# Editing a minibinder against a Neisseria GntR family regulator

The surface the binder covers is a mostly helical face of a GntR family transcriptional regulator from Neisseria, where leucines and aromatic rings lie among serines and charged side chains. The binder has 92 residues and meets this face with its second and third helices. All complexes here are computer models, and every binding outcome is a prediction drawn from them, not a measurement.

Target sequence (possibly one domain of the protein): MKEFPDLEKRLIMLEVAVQDLEDRSLADSFVLSWLLQRITRQEPTSIEQVRSFLQAQAKTFEPDSVQREHLESLLELVESAQELA

Starting binder: NNEEAREEALDRVEDALDIAKKAQQEVEEDEEIDDEDKRKIKKLLLKVLEIHINQVKRTIEKNPDLTPQVLASIISRLANTVQKTIDAVDAV

A model of the two together, with the target as the first chain:
């Protein structure tokens, strides 16, 4: 298995990049959780507008698309914040 | 083989989901959390984890051709996310 040294290096680099992106995404989600809790408490009408916007944006993408799936995940998080309020 | 690796990976996903759900219950029942805002933030962080675990599950299910090596990498990253999220919950 020595005929692909550049390929192995590229695969390692991709694994590092994927881990880095996942770590950054997780950190963003932590901040989002703090902000959602604060906004839901202080401005419940504003959070309902965010929920409606996310729902509408998700519908503009195809049902199996990554974009729609991610927007629906964000919608789930917003709705969870509303339920906890 | 690939089928065994997929079954093992999905078992690890279910283990992670059980961990997330048990942590959610522990936060709900924790009488030493005296700040309701703190409890809500902990619950939202655990919801982030639950959503992520379900996304990993869907990724494995949608891609039947994943090799055992790729599946092991996915599960290793999942374990990292579980631990980092639990640590974040504890830090609130």
């Amino acid at each position: 298995m020595k005929e692909f040294p550049d390929l192995e290096k590229r695969l390692i680099m991709l694994e590092v990049a994927v881990q880095d992106l996942e770590d950054r995404s997780l950190a963003d989600s932590f901040v989002l959780s703090w902000l959602l809790q604060r906004i839901t408490r202080q401005e419940p009408t504003s959070i309902e507008q965010v929920r409606s916007f996310l729902q509408a944006q998700a519908k503009t993408f195809e049902p199996d698309s990554v974009q729609r799936e991610h927007l629906e995940s964000l919608l789930e998080l917003v709705e969870s914040a509303q339920e906890l309020a | 083989n690939n089928e065994e690796a997929r079954e093992e990976a999905l078992d690890r996903v279910e283990d992670a989901l059980d961990i997330a759900k048990k942590a959610q219950q522990e936060v709900e029942e924790d009488e030493e959390i005296d700040d309701e805002d703190k409890r809500k933030i902990k619950k939202l962080l655990l919801k982030v984890l639950e959503i992520h675990i379900n996304q990993v599950k869907r990724t494995i299910e949608k891609n039947p051709d994943l090799t055992p090596q790729v599946l092991a990498s996915i599960i290793s990253r999942l374990a990292n996310t579980v631990q980092k999220t639990i640590d974040a919950v504890d830090a609130v």

Each design is made from, and compared with, the incumbent, meaning the best design so far.

## 1. D37→N, K43→E and I51→V

With these three edits to helix 2, predicted affinity decreases sharply. In the starting binder, D37 forms a salt bridge with target R41 and a hydrogen bond with target Q37. Binder K43 rests on target L84, and binder I51 lies against target S73, E76 and L77.

The edits remove one charge, reverse another and shorten a nonpolar side chain. The new complex cannot be modeled with confidence, so its contacts are unknown and no single edit can be blamed. The starting binder remains the incumbent.

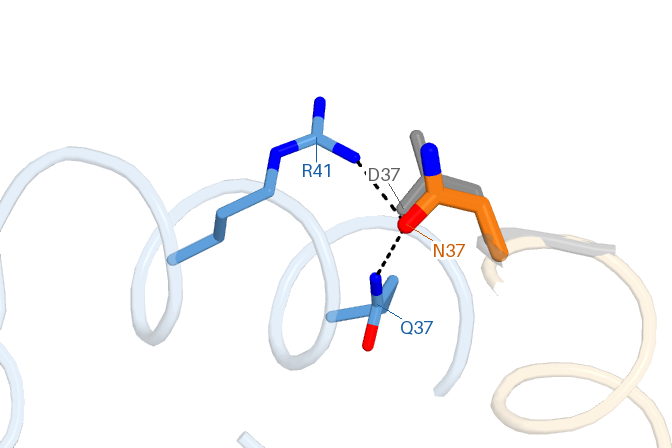
D37→N beside target Q37 and R41, with the old side chain in gray, the new one in orange and target residues in blue. The close-ups each come from a single predicted structure, whose polar contacts are dashed; the discussion ignores those that don't recur across predictions.

## 2. R77→L

Leucine at this helix 3 position brings a predicted loss. The arginine forms salt bridges with target E15 and E22 while lying along V18, Q19 and E22. Leucine reaches only Q19. A short, uncharged side chain seems a poor match for this acidic patch, and the edit is dropped.

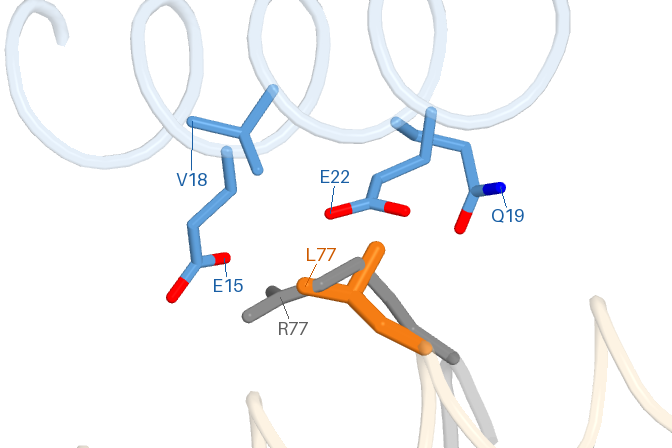
R77→L with target E15, V18, Q19 and E22.

## 3. H52→K

Computed binding goes up when lysine replaces H52 in helix 2. The histidine has no lasting contact with the target, whereas lysine donates a hydrogen bond to target S25 and lies against L26. Nearby, binder L45 picks up a contact with target S33.

Lysine probably suits the spot because its flexible carbon chain can cover a leucine while its amino group reaches a hydroxyl. This design becomes the incumbent.

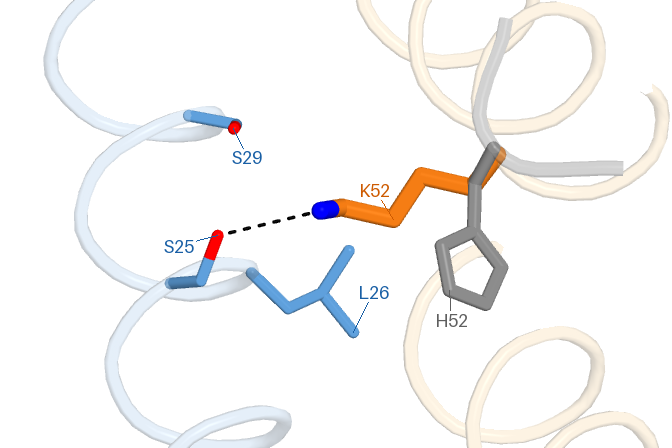
H52→K with target S25, L26 and S29.

## 4. R77→E

Reversing the charge at binder position 77 decreases predicted affinity. Glutamate still touches target Q19 and E22, but the salt bridges are gone and its negative charge sits close to target E22 and D23. Binder L45 also loses target S33. Attraction has probably turned into repulsion, and R77 stays.

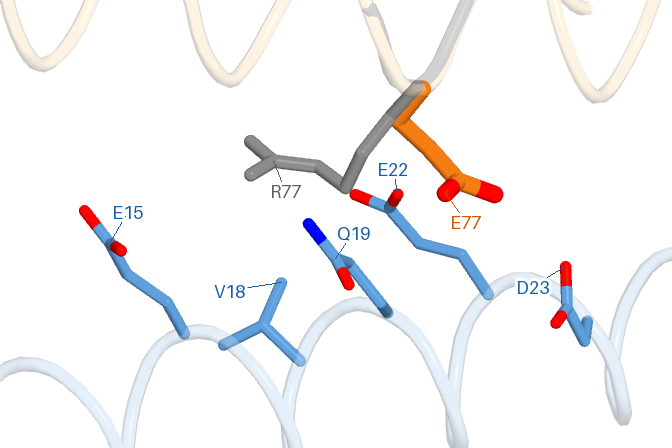
R77→E with target E15, V18, Q19, E22 and D23.

## 5. L44→F

The result of this helix 2 edit is a large predicted loss. Phenylalanine touches the same target residues as leucine: S33, L77, S80, A81 and L84. Elsewhere, binder D37 loses its hydrogen bond and packing with target Q37, and binder L45 loses target S33.

The contacts at position 44 do not explain the drop. One possibility is that a broad, rigid ring fits badly in this space between target helices. The incumbent keeps L44.

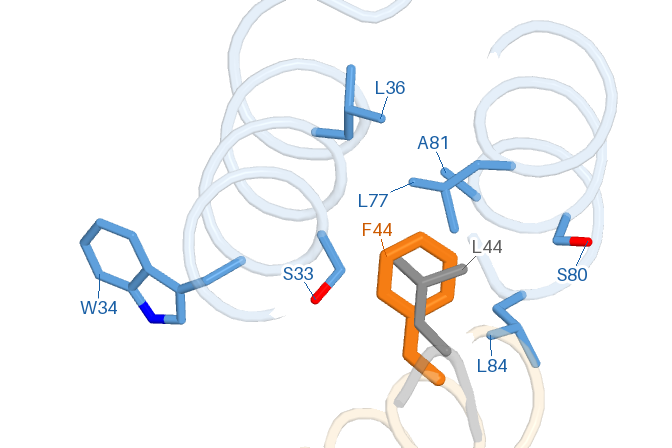
L44→F with target S33, W34, L36, L77, S80, A81 and L84.

## 6. R77→L

This edit, now made with K52 present, again sends computed binding down. Leucine keeps only target Q19 and gives up the salt bridges to E15 and E22, while binder L45 loses target S33. The lysine at 52 does not appear to make the arginine dispensable, so the edit is discarded.

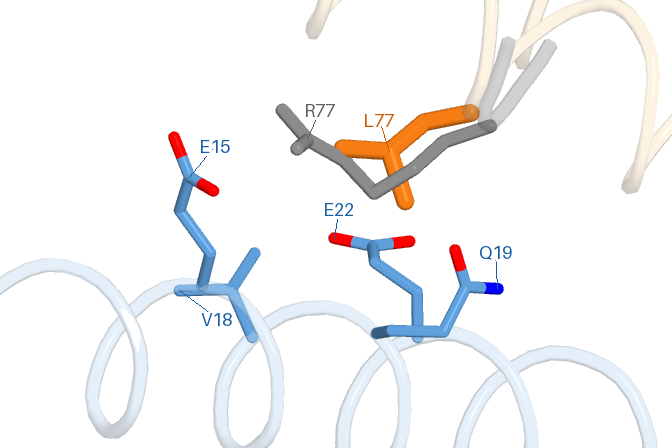
R77→L in the K52 binder, with target E15, V18, Q19 and E22.

## 7. L44→M

Predicted affinity is about the same with methionine at position 44. It retains leucine's contacts with target S33, L77, S80, A81 and L84.

The binder's D37 and L45 lose the same contacts as in design 5, so those losses alone are unlikely to explain the phenylalanine result. Shape is the likelier cause, since methionine is close to leucine in volume and can bend where a ring cannot. The incumbent stands.

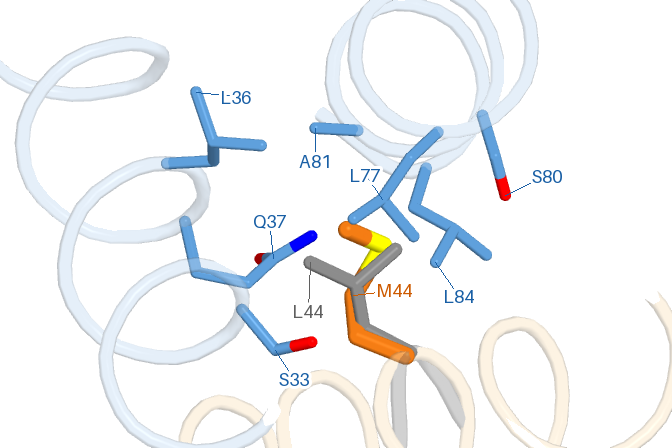
L44→M with target S33, L36, Q37, L77, S80, A81 and L84.

## 8. E14→Q

Removing this negative charge from helix 1 leaves computed binding essentially level. Neither glutamate nor glutamine holds a contact with the target, so the charge probably matters little to the interface. The edit is not kept.

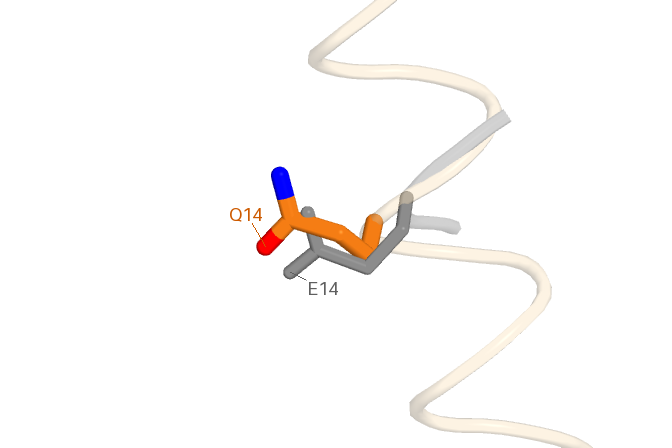
E14→Q, with no target residue near enough to draw.

## 9. R77→Y

Tyrosine at position 77 gives a predicted loss. It lies on target V18 and Q19 and forms a hydrogen bond to the backbone of E15, but it cannot replace the salt bridges. Binder L45 again loses target S33.

Nonpolar, acidic and aromatic replacements have all fallen short here. None carries a positive charge, which suggests that charge is much of what arginine contributes. R77 is retained.

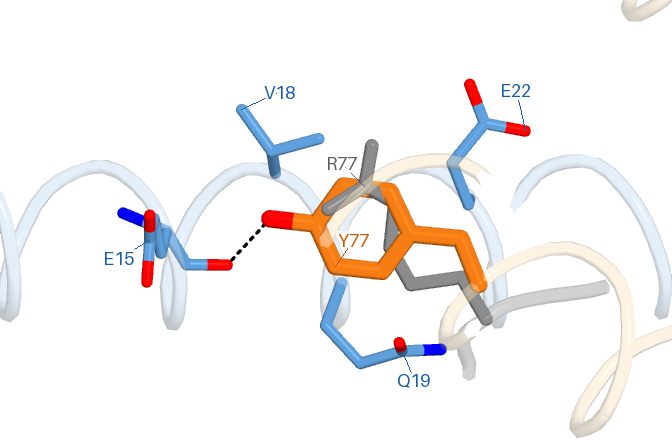
R77→Y with target E15, V18, Q19 and E22.

## 10. R58→L

This helix 2 edit makes no clear difference to predicted affinity. The arginine only grazes target S73, and leucine makes no persistent contact. Unlike R77, this arginine has no salt bridge to the target to lose, which may be why it is replaceable. The incumbent is unchanged.

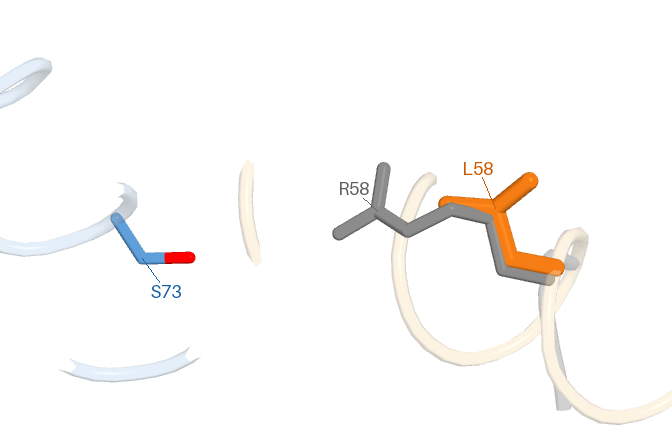
R58→L near target S73.

## 11. E3→K, K43→F and L45→F

Together these edits produce a large predicted gain. Position 3, in helix 1, is out of contact before and after. In helix 2, F43 takes over the lysine's place against target L84. Binder F45 keeps the leucine's contacts with target F30 and S33 and also reaches W34. Elsewhere, binder K40 gains a contact with target Q37, and binder E50 comes close to the like-charged target E76.

A ring at 45 plausibly suits the target's aromatic side chains, and a ring at 43 offers target L84 a broad nonpolar partner. The edits arrive together, so their shares of the gain are unknown. All three pass into the new incumbent.

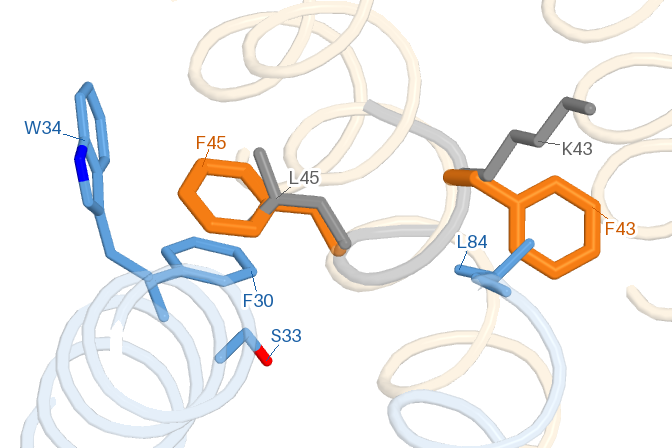
L45→F and K43→F with target F30, S33, W34 and L84.

## 12. V56→T

Computed binding holds steady after this helix 2 edit. Threonine has nearly the shape of valine, with a hydroxyl in place of a methyl group, and neither engages the target. V56 stays.

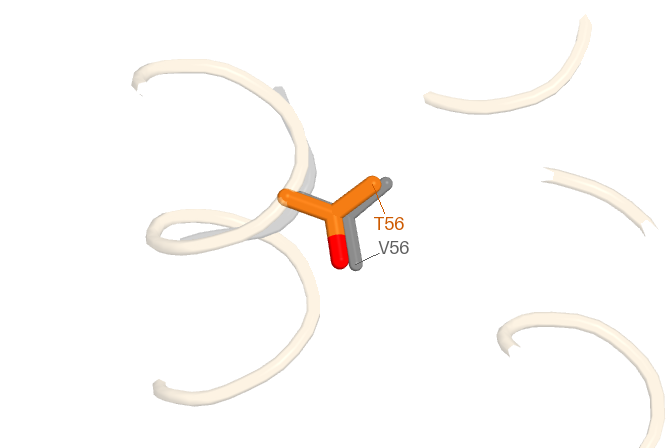
V56→T, with no target residue within drawing range.

## 13. A23→L

There is neither a clear predicted gain nor a loss from enlarging this helix 1 residue. Leucine, like alanine, makes no sustained target contact, so its extra nonpolar surface appears to go unused at the interface. The edit is set aside.

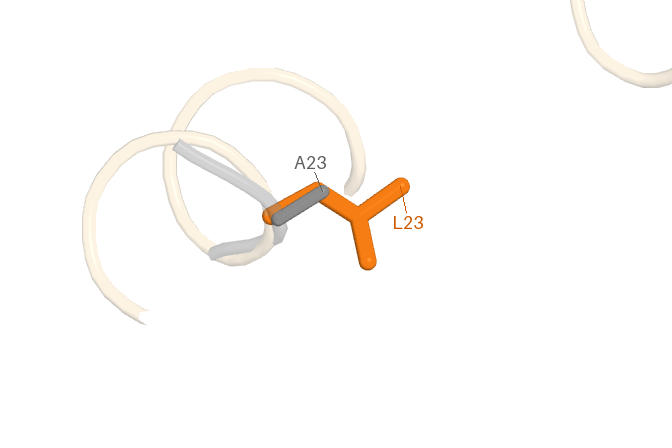
A23→L, with no target residue close enough to show.

## 14. A23→L, Q55→E and T67→S

The three edits leave predicted affinity about where it was. Binder position 23 in helix 1 and position 67 in a loop remain out of contact. In helix 2, Q55 forms a hydrogen bond with target S73, and glutamate preserves it. Either side chain can accept a hydrogen bond from serine, which may explain the tolerance. None of the edits is carried forward.

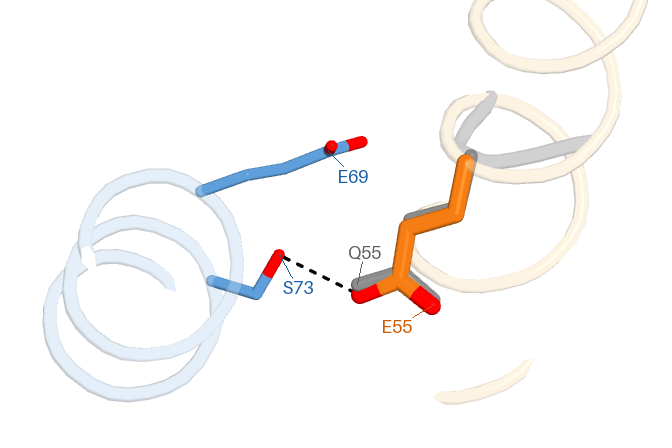
Q55→E with target E69 and S73.

## 15. L17→I, A23→L and Q55→E

Computed binding hardly moves with this combination. The helix 1 edits at 17 and 23 involve no target contact, old or new, and binder E55 again keeps the hydrogen bond to target S73. With the interface so little altered, a level result is unsurprising. The incumbent stays.

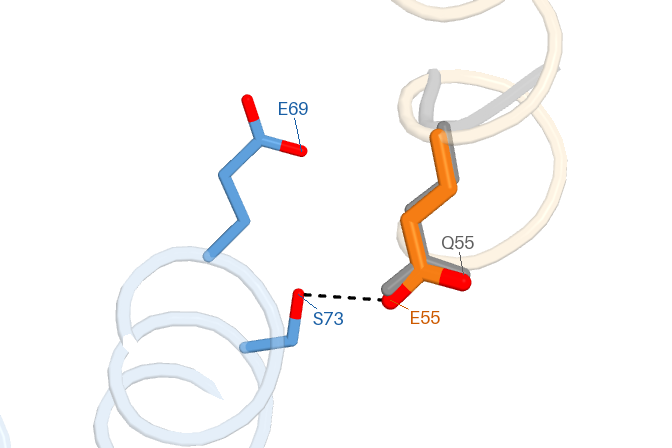
Q55→E in the I17 and L23 binder, with target E69 and S73.

## 16. Q25→K, E28→L and Q55→E

Predicted affinity is roughly unchanged by these edits. In helix 1, position 25 stays clear of the target, while L28 just brushes target L84, where the glutamate had no regular contact. Binder E55 holds the hydrogen bond to target S73.

Binder K47 loses its salt bridge and packing with target E76. That pairing may be dispensable, or its loss may be offset by the edits. The design is not adopted.

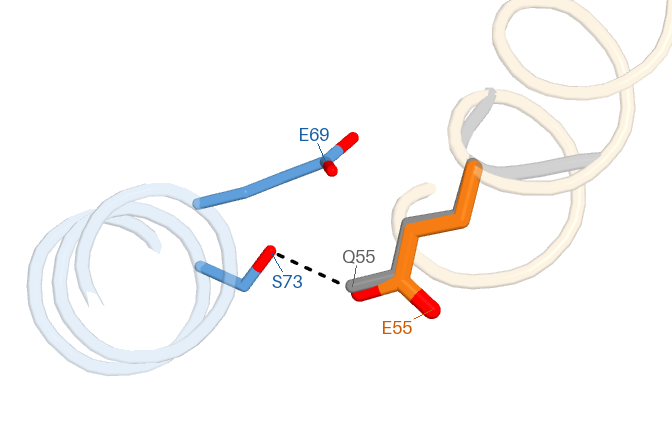
Q55→E in the K25 and L28 binder, with target E69 and S73.

## 17. I41→A, K84→N and A88→N

Computed binding goes down steeply with these edits. In helix 2, I41 lies on target W34 and Q37, but alanine reaches only Q37. In helix 3, N84 gives up the lysine's salt bridge to target D23, and N88 loses the alanine's contact with target F30.

Neighboring contacts shift too. Binder D37 trades its side-chain hydrogen bond and packing with target Q37 for a backbone hydrogen bond, and binder F45 loses target S33. New contacts from binder L44 to target L77 and binder V48 to target F30 do not make up the difference. Poorer cover of the target's rings and the missing charge pair could both contribute. The incumbent remains.

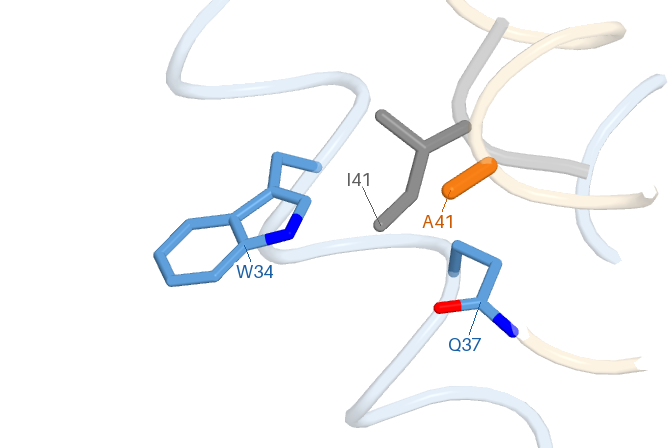
I41→A with target W34 and Q37.

## The resulting binder

Design 11 is the best overall, carrying E3→K, K43→F, L45→F and H52→K. Its interface is modeled with confidence, and its predicted gain over the start is large.

Final binder: NNKEAREEALDRVEDALDIAKKAQQEVEEDEEIDDEDKRKIKFLFLKVLEIKINQVKRTIEKNPDLTPQVLASIISRLANTVQKTIDAVDAV

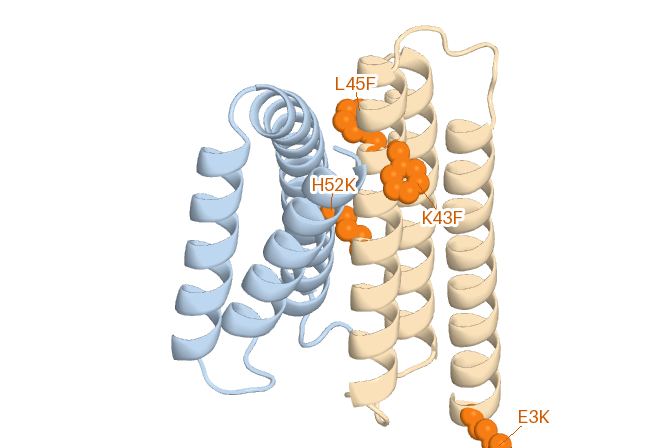
The whole final complex, with the target in pale blue, the binder in pale orange and side chains that differ from the start as orange spheres.

## What the predictions favor

The predictions favor nonpolar side chains along binder helix 2. Position 44, against target S33, S80, A81 and L84, accepts leucine or methionine. Binder F43 covers target L84, and binder F45 meets target F30 and W34, although their benefit is seen only jointly with K3. Binder I41 and A88 also cover those target rings, while binder V48 and I51 lie on target L77.

Around this core, the models favor arginine at binder 77, facing target E15 and E22, and lysine at binder 52, reaching target S25 and L26. Binder D37 pairs with target R41 and binder K84 with target D23, though neither is tested alone. Binder 55 appears to accept glutamine or glutamate opposite target S73.

The changes to avoid are phenylalanine at 44, loss of the positive charge at 77, and the combinations in designs 1 and 17. Edits to binder positions with little or no target contact bring no predicted benefit unless the new side chain makes a firm contact, as K52 does, with the role of K3 left unresolved.